The binder in this run covers a surface of a Faecalibacterium phage tail assembly protein made of short stretches of helix and the loops beside them, where oily side chains mix with charged ones and exposed backbone.

Target sequence: MEDKKLTLAPEVEEPETAEDTNELYIKFAKPYTFGDKTYTGIDLSGLEDVNGAVLKEAGRVVQKLNKGINPATVEMTMEYAVYMAHHVTNLPSDFFWGLRAPDLVSVKGAVVGFLYGGDGED

The starting design is an 82-residue helical minibinder: SYRREFLRIFVRFDAPDTEALRSLARSIPEAEESLRRLREAYDAFERRVSRGGSPANRLLLEKAQIFIQMHADAIEARKAAQ

Computed backbone of the complex, before any changes:
Amino acid sequence: MEDKKLTLAPEVEEPETAEDTNELYIKFAKPYTFGDKTYTGIDLSGLEDVNGAVLKEAGRVVQKLNKGINPATVEMTMEYAVYMAHHVTNLPSDFFWGLRAPDLVSVKGAVVGFLYGGDGED
Amino acid sequence: SYRREFLRIFVRFDAPDTEALRSLARSIPEAEESLRRLREAYDAFERRVSRGGSPANRLLLEKAQIFIQMHADAIEARKAAQ
């Protein structure tokens, strides 16, 4: 029996220490307990796979939560960032609303920064 | 970078105390100071982008300007009501 240990499908062996810039991994300032689990951070890399339908739905959710908001600014809101984080992690929105403020700010920063990608320099 | 500094200030501008979601509003003086800092960061970033910024950064500035004006109008309405 030829057991090639399918773990050898690494035609690309990504060095874990230098993989991404970690802009989409959010390390929390302190461990965060939600339910029965404790989190030291979350991975927002799923943002890379969202499509226009998801972005549109996030905007609709924000408008329902903020009656009267200018539709052109929905993606600049905390509610939008929380929806996107919820969508790509499958963690409930209450997970994010319960984060300490610096950690939630980091989540929003990652989402907004991703949406307006391009070089990070001036 | 100017973009990172702007985003840092911008993101914190719209992030009040999240424990109560939206139950705590900034006082008018606090909101005015926060808006002033955001405008300063916006202006610095806009000046950099005007010297050759990417299309993505130009779009971000356009959205941010609308956002800033919306909050400026809201603050003025609050002041008129006091």

All structures here, and the effect of every swap, are computed predictions rather than measurements. Each round is compared with the reference, the best design so far. Swaps are always in the binder.

## Round 1: G53D

G53D puts an acid in place of a loop glycine. The starting design has no reliable placement on the target, so Gly53 has no contacts to report. Predicted affinity stays about flat. The variant is just as unsettled, and the starting design remains the reference.

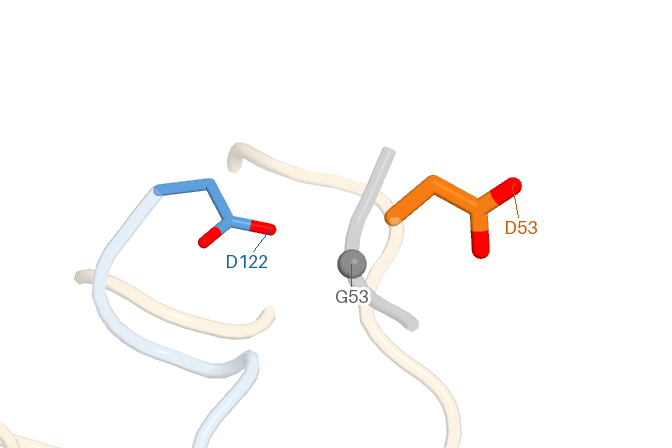
G53D near target Asp122, with the old side chain gray, the new one orange and target residues blue. Here and below, any dashes link polar atoms that lie close in one sampled model; the text goes by what most predictions agree on, which may be fewer bonds.

## Round 2: R3W and F10Q

Helix 1 trades an arginine for tryptophan and a phenylalanine for glutamine, neither old residue having known partners. Predicted binding deteriorates. With still no dependable pose, contacts cannot explain why, and both swaps are dropped.

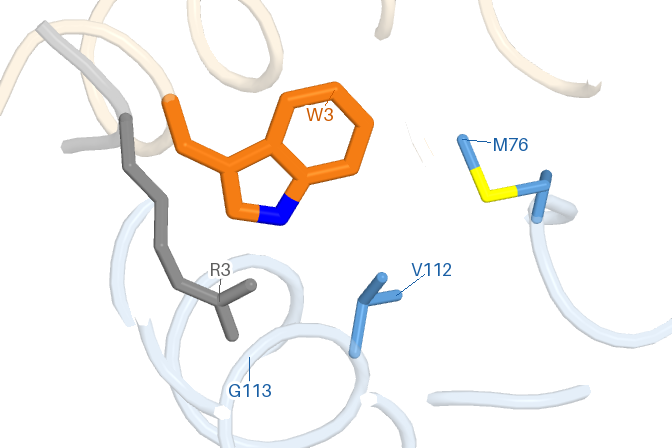
R3W beside target Met76, Val112 and Gly113.

## Round 3: T18S and P55A

These swaps replace Thr18 in a loop and Pro55 in helix 3, again with no known partners. The model classes the pair as affinity-enhancing, and it becomes the reference. The binder now settles on the target, although neither new residue makes steady contact. Removing proline may help helix 3 form, but either swap could be responsible.

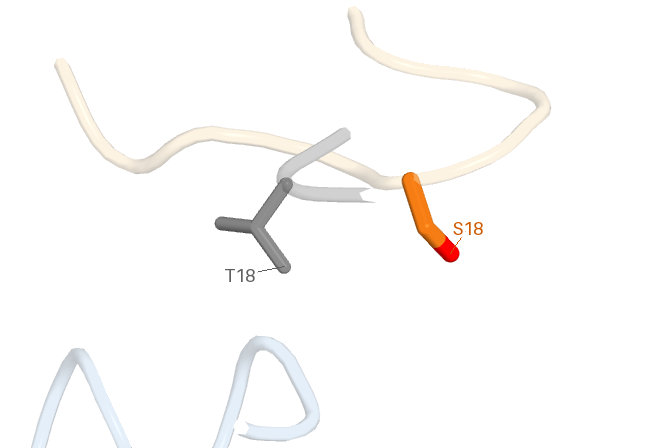
T18S, with no target residue close enough to draw.

## Round 4: F10K

F10K puts lysine in helix 1 where Phe10 rests against the target's Met76 and Lys108. Predicted affinity goes sharply down. The binder loses its reliable placement, probably because a positive charge is a poor substitute for a ring lying between an oily methionine and another lysine. Phe10 stays.

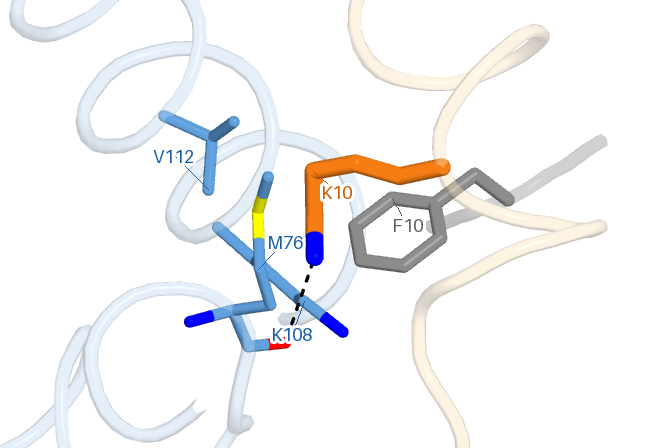
F10K with target Met76, Lys108 and Val112.

## Round 5: L60R and M70E

Both swaps add charge to helix 3, where Leu60 lies against target Met76 and Tyr116, and Met70 against target Ile69. Modelled binding deteriorates badly. No trustworthy pose remains, and the pair is discarded. Burying charge against hydrophobic partners is a likely cost, though the two swaps cannot be separated.

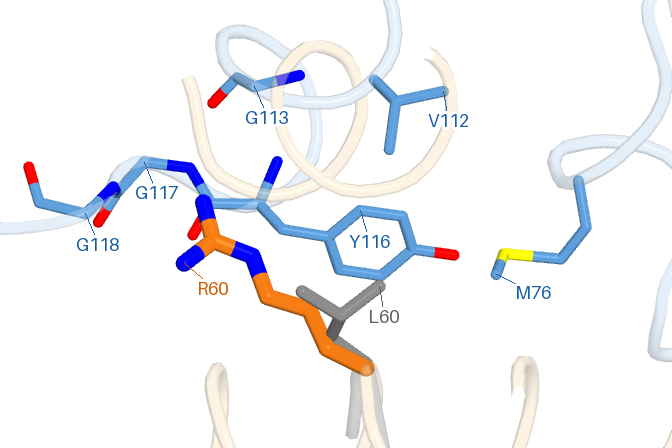
L60R among target Met76, Val112 and Tyr116.

## Round 6: D14E and A56G

Loop residue Asp14, which forms a salt bridge with target Lys108, is lengthened to glutamate. Ala56 in helix 3, which only grazes target Tyr116 and Gly117, becomes glycine. The prediction is affinity-enhancing, and both swaps enter the reference.

Glu14 keeps the salt bridge, lies along target Thr77 and Met78, and hydrogen bonds to the Met78 backbone, despite the nearby like charge of target Glu79. Gly56 still brushes Tyr116. The binder also shifts: its Val11 and Phe13 gain backbone hydrogen bonds to target Lys108, Val11 moves from target Val105 to Gly109, and Phe10 and Pro16 leave target Lys108 and Met78, respectively. Glutamate's extra reach plausibly helps, but the glycine may also permit the shift.

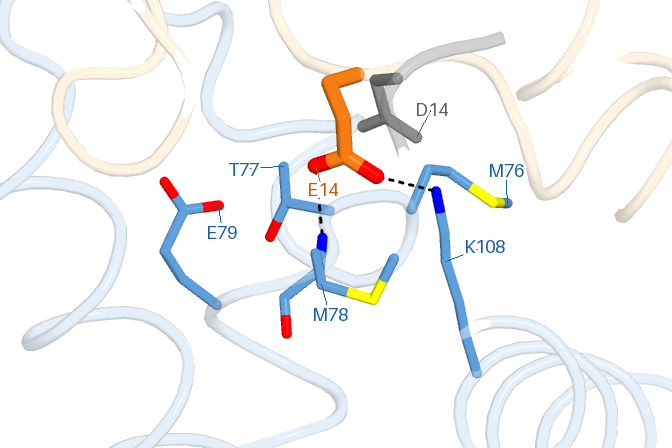
D14E with target Thr77, Met78, Glu79 and Lys108.

## Round 7: S18Q and K63Q

Glutamine replaces both loop residue Ser18, now hydrogen bonded to target Glu79, and Lys63 in helix 3. That lysine forms a salt bridge with target Glu75, hydrogen bonds to the target's Ala72 backbone and leans on its Met76 and Tyr116. Computed affinity is down, so the reference stands.

Gln18 keeps its bond and also reaches target Asn66 and Thr77, while binder Arg22 pairs with Glu79. Gln63 retains the packing but loses the salt bridge and hydrogen bond. Those losses may outweigh the gains around the loop.

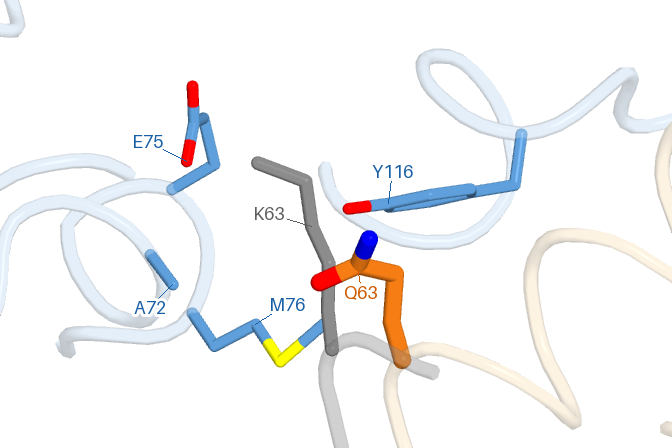
K63Q with target Ala72, Glu75, Met76 and Tyr116.

## Round 8: E14D and K63F

E14D shortens the loop acid that spans target Thr77, Met78 and Lys108, and K63F puts a ring in place of the helix 3 lysine paired with target Glu75. Predicted binding becomes much weaker. The pose turns unreliable, and neither swap is kept. An earlier design docked with Asp14, which casts suspicion on the loss of lysine, although both changes may contribute.

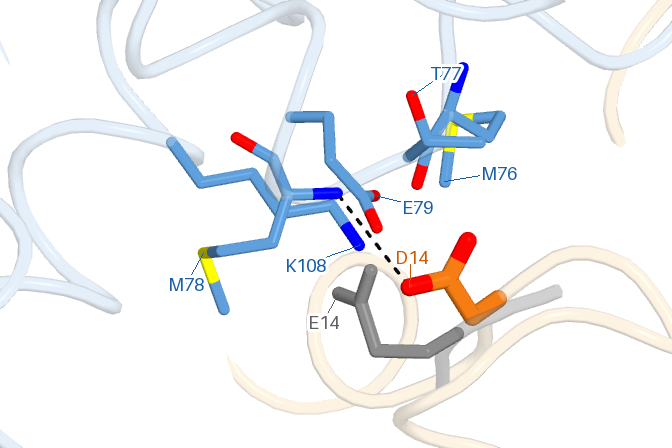
E14D with target Thr77, Met78, Glu79 and Lys108.

## Round 9: F10Y and F67Y

Each ring gains a hydroxyl: Phe10 in helix 1, against target Met76, and Phe67 in helix 3, against target Thr73 and Met76. The pair is predicted to reduce affinity and is set aside. Both tyrosines keep their packing, and Tyr67 even hydrogen bonds to the Met76 backbone. The contacts do not explain the decline, though stripping water from a hydroxyl can cost more than a new bond repays.

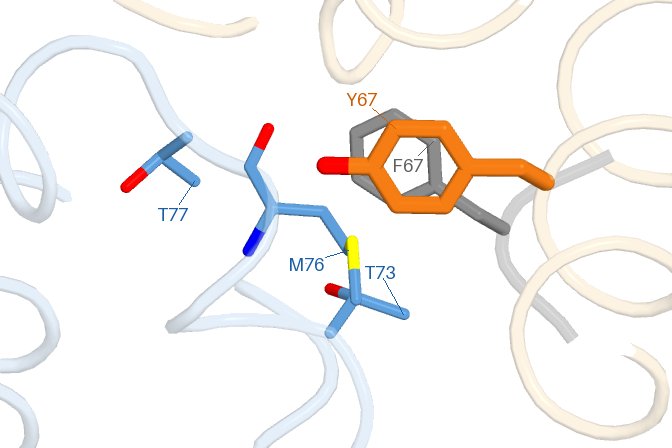
F67Y with target Thr73, Met76 and Thr77.

## Round 10: V11Q and A44E

Val11 in helix 1 sits against target Lys108 and Gly109, with a backbone hydrogen bond to the lysine. It becomes glutamine, while Ala44 in helix 2, with no steady partner, becomes glutamate. Predicted affinity falls, leaving the reference unchanged. Gln11 touches target Val105 and Gly109 but loses its hold on Lys108. A compact side chain may let the backbone approach more closely, although an indirect effect of Glu44, which makes no steady contact, remains possible.

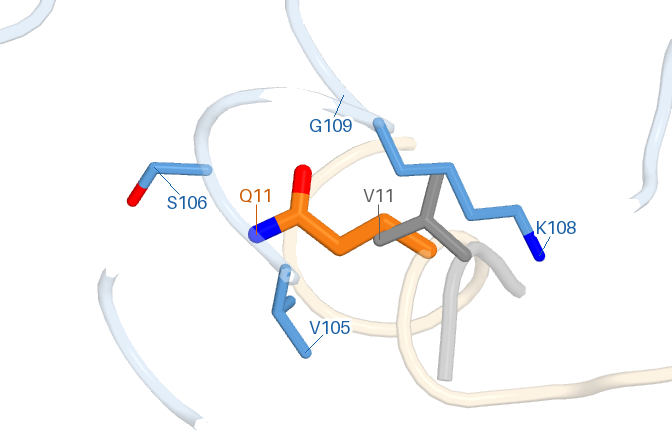
V11Q with target Val105, Lys108 and Gly109.

## Round 11: E19Q

E19Q removes the charge from a loop residue that has a backbone hydrogen bond to target Asn66. Modelled binding remains comparable, and the swap is not adopted. Gln19 has no steady partner, and binder Ala20 leaves target Trp97, suggesting that these contacts contribute little.

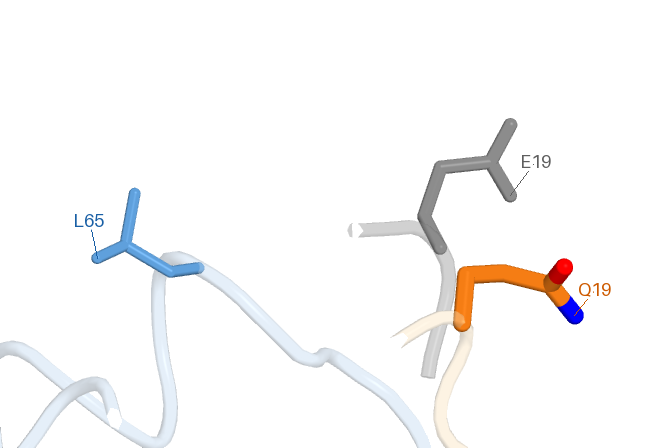
E19Q near target Leu65.

## Round 12: L60A and F67L

Both swaps shrink helix 3 side chains: Leu60, against target Tyr116, and Phe67, against target Thr73 and Met76. The model rates this variant affinity-reducing. It has no dependable pose and is dropped. Alanine may be too short to reach the tyrosine, but the leucine's share of the loss is unknown.

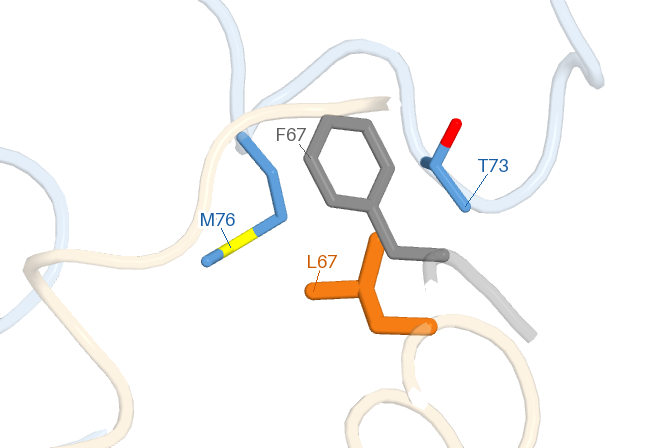
F67L with target Thr73 and Met76.

## Round 13: L59E and F67V

In helix 3, glutamate replaces Leu59, which lies against target Tyr116, and valine replaces Phe67 over target Thr73 and Met76. Predicted affinity is up by a wide margin, making this the reference.

Both new residues keep the old partners. Elsewhere, binder Asp17 meets target Gly68, while Ser18 and Ala20 lose target Glu79 and Trp97, respectively. These contacts do not explain so large a gain. Valine may fit more snugly, and glutamate may touch the ring while keeping its charge in water, but neither is tested alone.

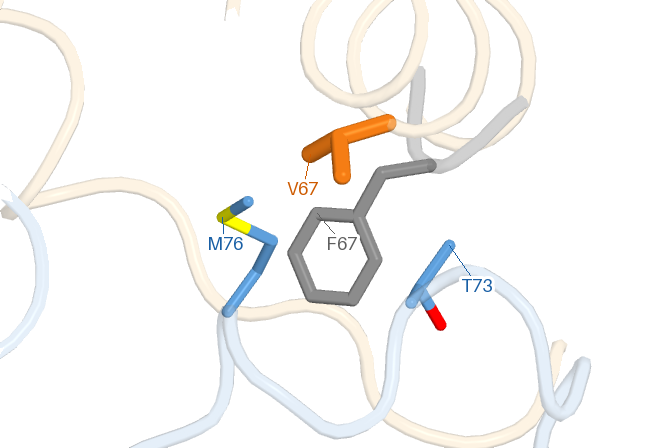
F67V with target Thr73 and Met76.

## Round 14: A15P

A15P changes a loop alanine that only skims target Ile69, Thr73, Met76 and Thr77. Predicted binding improves, and the swap is carried forward. Pro15 nestles against Thr73, Met76 and Thr77, while binder Ser1 gains a hydrogen bond to target Asp122 and binder Met70 meets target Asn70. The proline ring probably fills space and stiffens the loop next to Glu14.

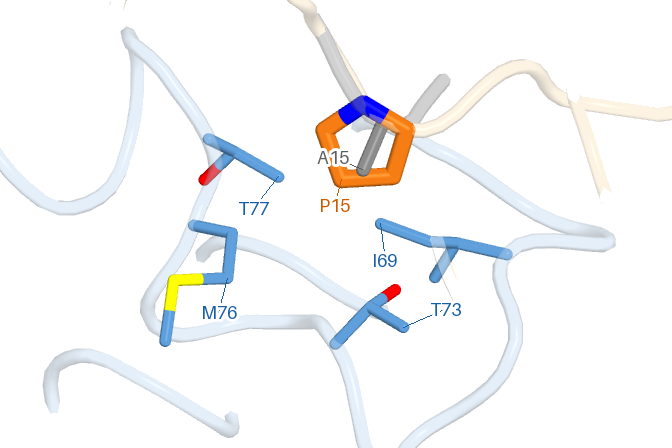
A15P with target Ile69, Thr73, Met76 and Thr77.

## Round 15: L7Q

L7Q makes a helix 1 position polar where leucine lightly touches target Val112 and Gly113. The swap is classed as affinity-reducing in the prediction and is not kept. Gln7 hydrogen bonds to the target's Gly109 backbone, and binder Arg3 gains contacts with target Tyr116 and Gly117. These additions do not explain the loss; leucine may suit the local shape or support its own helix better.

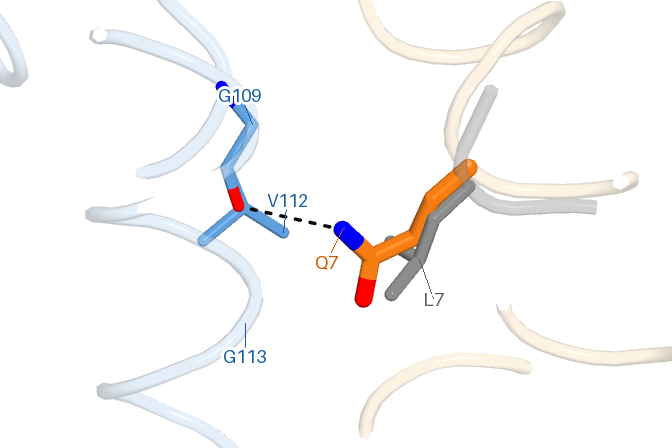
L7Q with target Gly109, Val112 and Gly113.

## Round 16: L7I and F10Y

In helix 1, isoleucine replaces Leu7 at the edge of target Val112 and Gly113, and tyrosine replaces Phe10 against target Met76. Computed affinity goes down, so the reference holds. Ile7 skims target Gly109 and Gly113, and Tyr10 stays on Met76. Binder Val11 gains target Val112, but Lys63 slips off Met76 and Ser1 loses its packing against target Asp122. Either swap could be disturbing the fit.

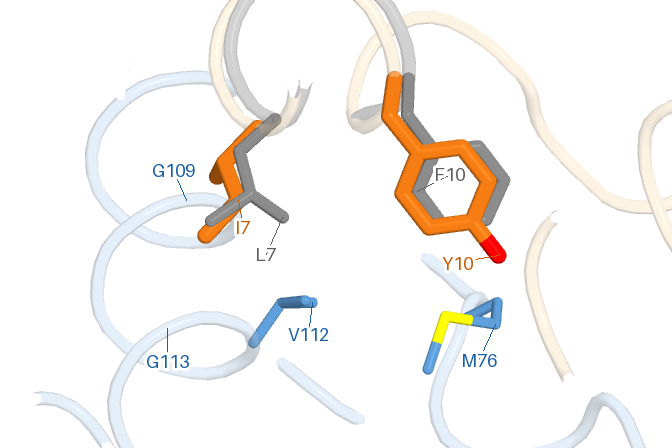
L7I and F10Y with target Met76, Gly109, Val112 and Gly113.

## What this target wants

The best design is that of round 14, carrying D14E, A15P, T18S, P55A, A56G, L59E and F67V. It has a confidently modelled interface and is predicted to bind far better than the start.

Its sequence: SYRREFLRIFVRFEPPDSEALRSLARSIPEAEESLRRLREAYDAFERRVSRGGSAGNRELLEKAQIVIQMHADAIEARKAAQ

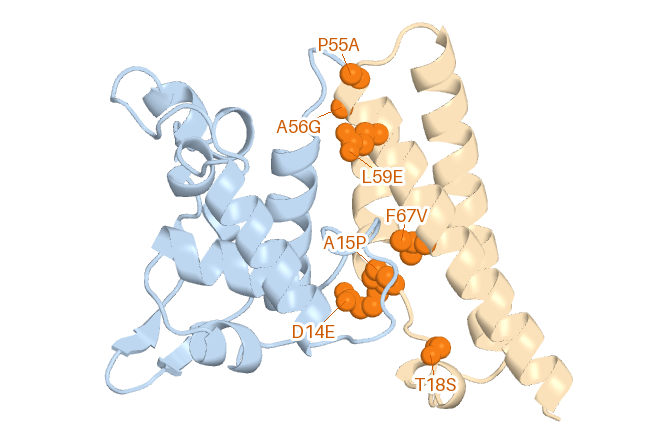
The whole final complex, with the target pale blue, the binder pale orange and side chains that differ from the start as orange spheres.

The predictions favor nonpolar cover for the target's Thr73 and Met76, supplied by binder Phe10, Pro15, Ile66 and Val67, with Leu60 and Glu59 against target Tyr116. Around that center they favor complementary charges: binder Glu14 reaching target Lys108 and the Met78 backbone, and binder Lys63 reaching target Glu75 and the Ala72 backbone. Compact Val11 and nearby Phe13 bond to Lys108 through their backbones. Binder Ser1, Arg3 and Arg48 add polar contacts toward the target's C-terminus, though their worth is never isolated.

The predictions argue most directly against lysine at binder position 10 and glutamine at position 7. From paired swaps, they more tentatively discourage tyrosine at 10 or 67, glutamine at 11, and replacing Leu60 or Lys63. Overall, they favor close fit and well-placed charge, while an added hydrogen bond is no guarantee of a better design.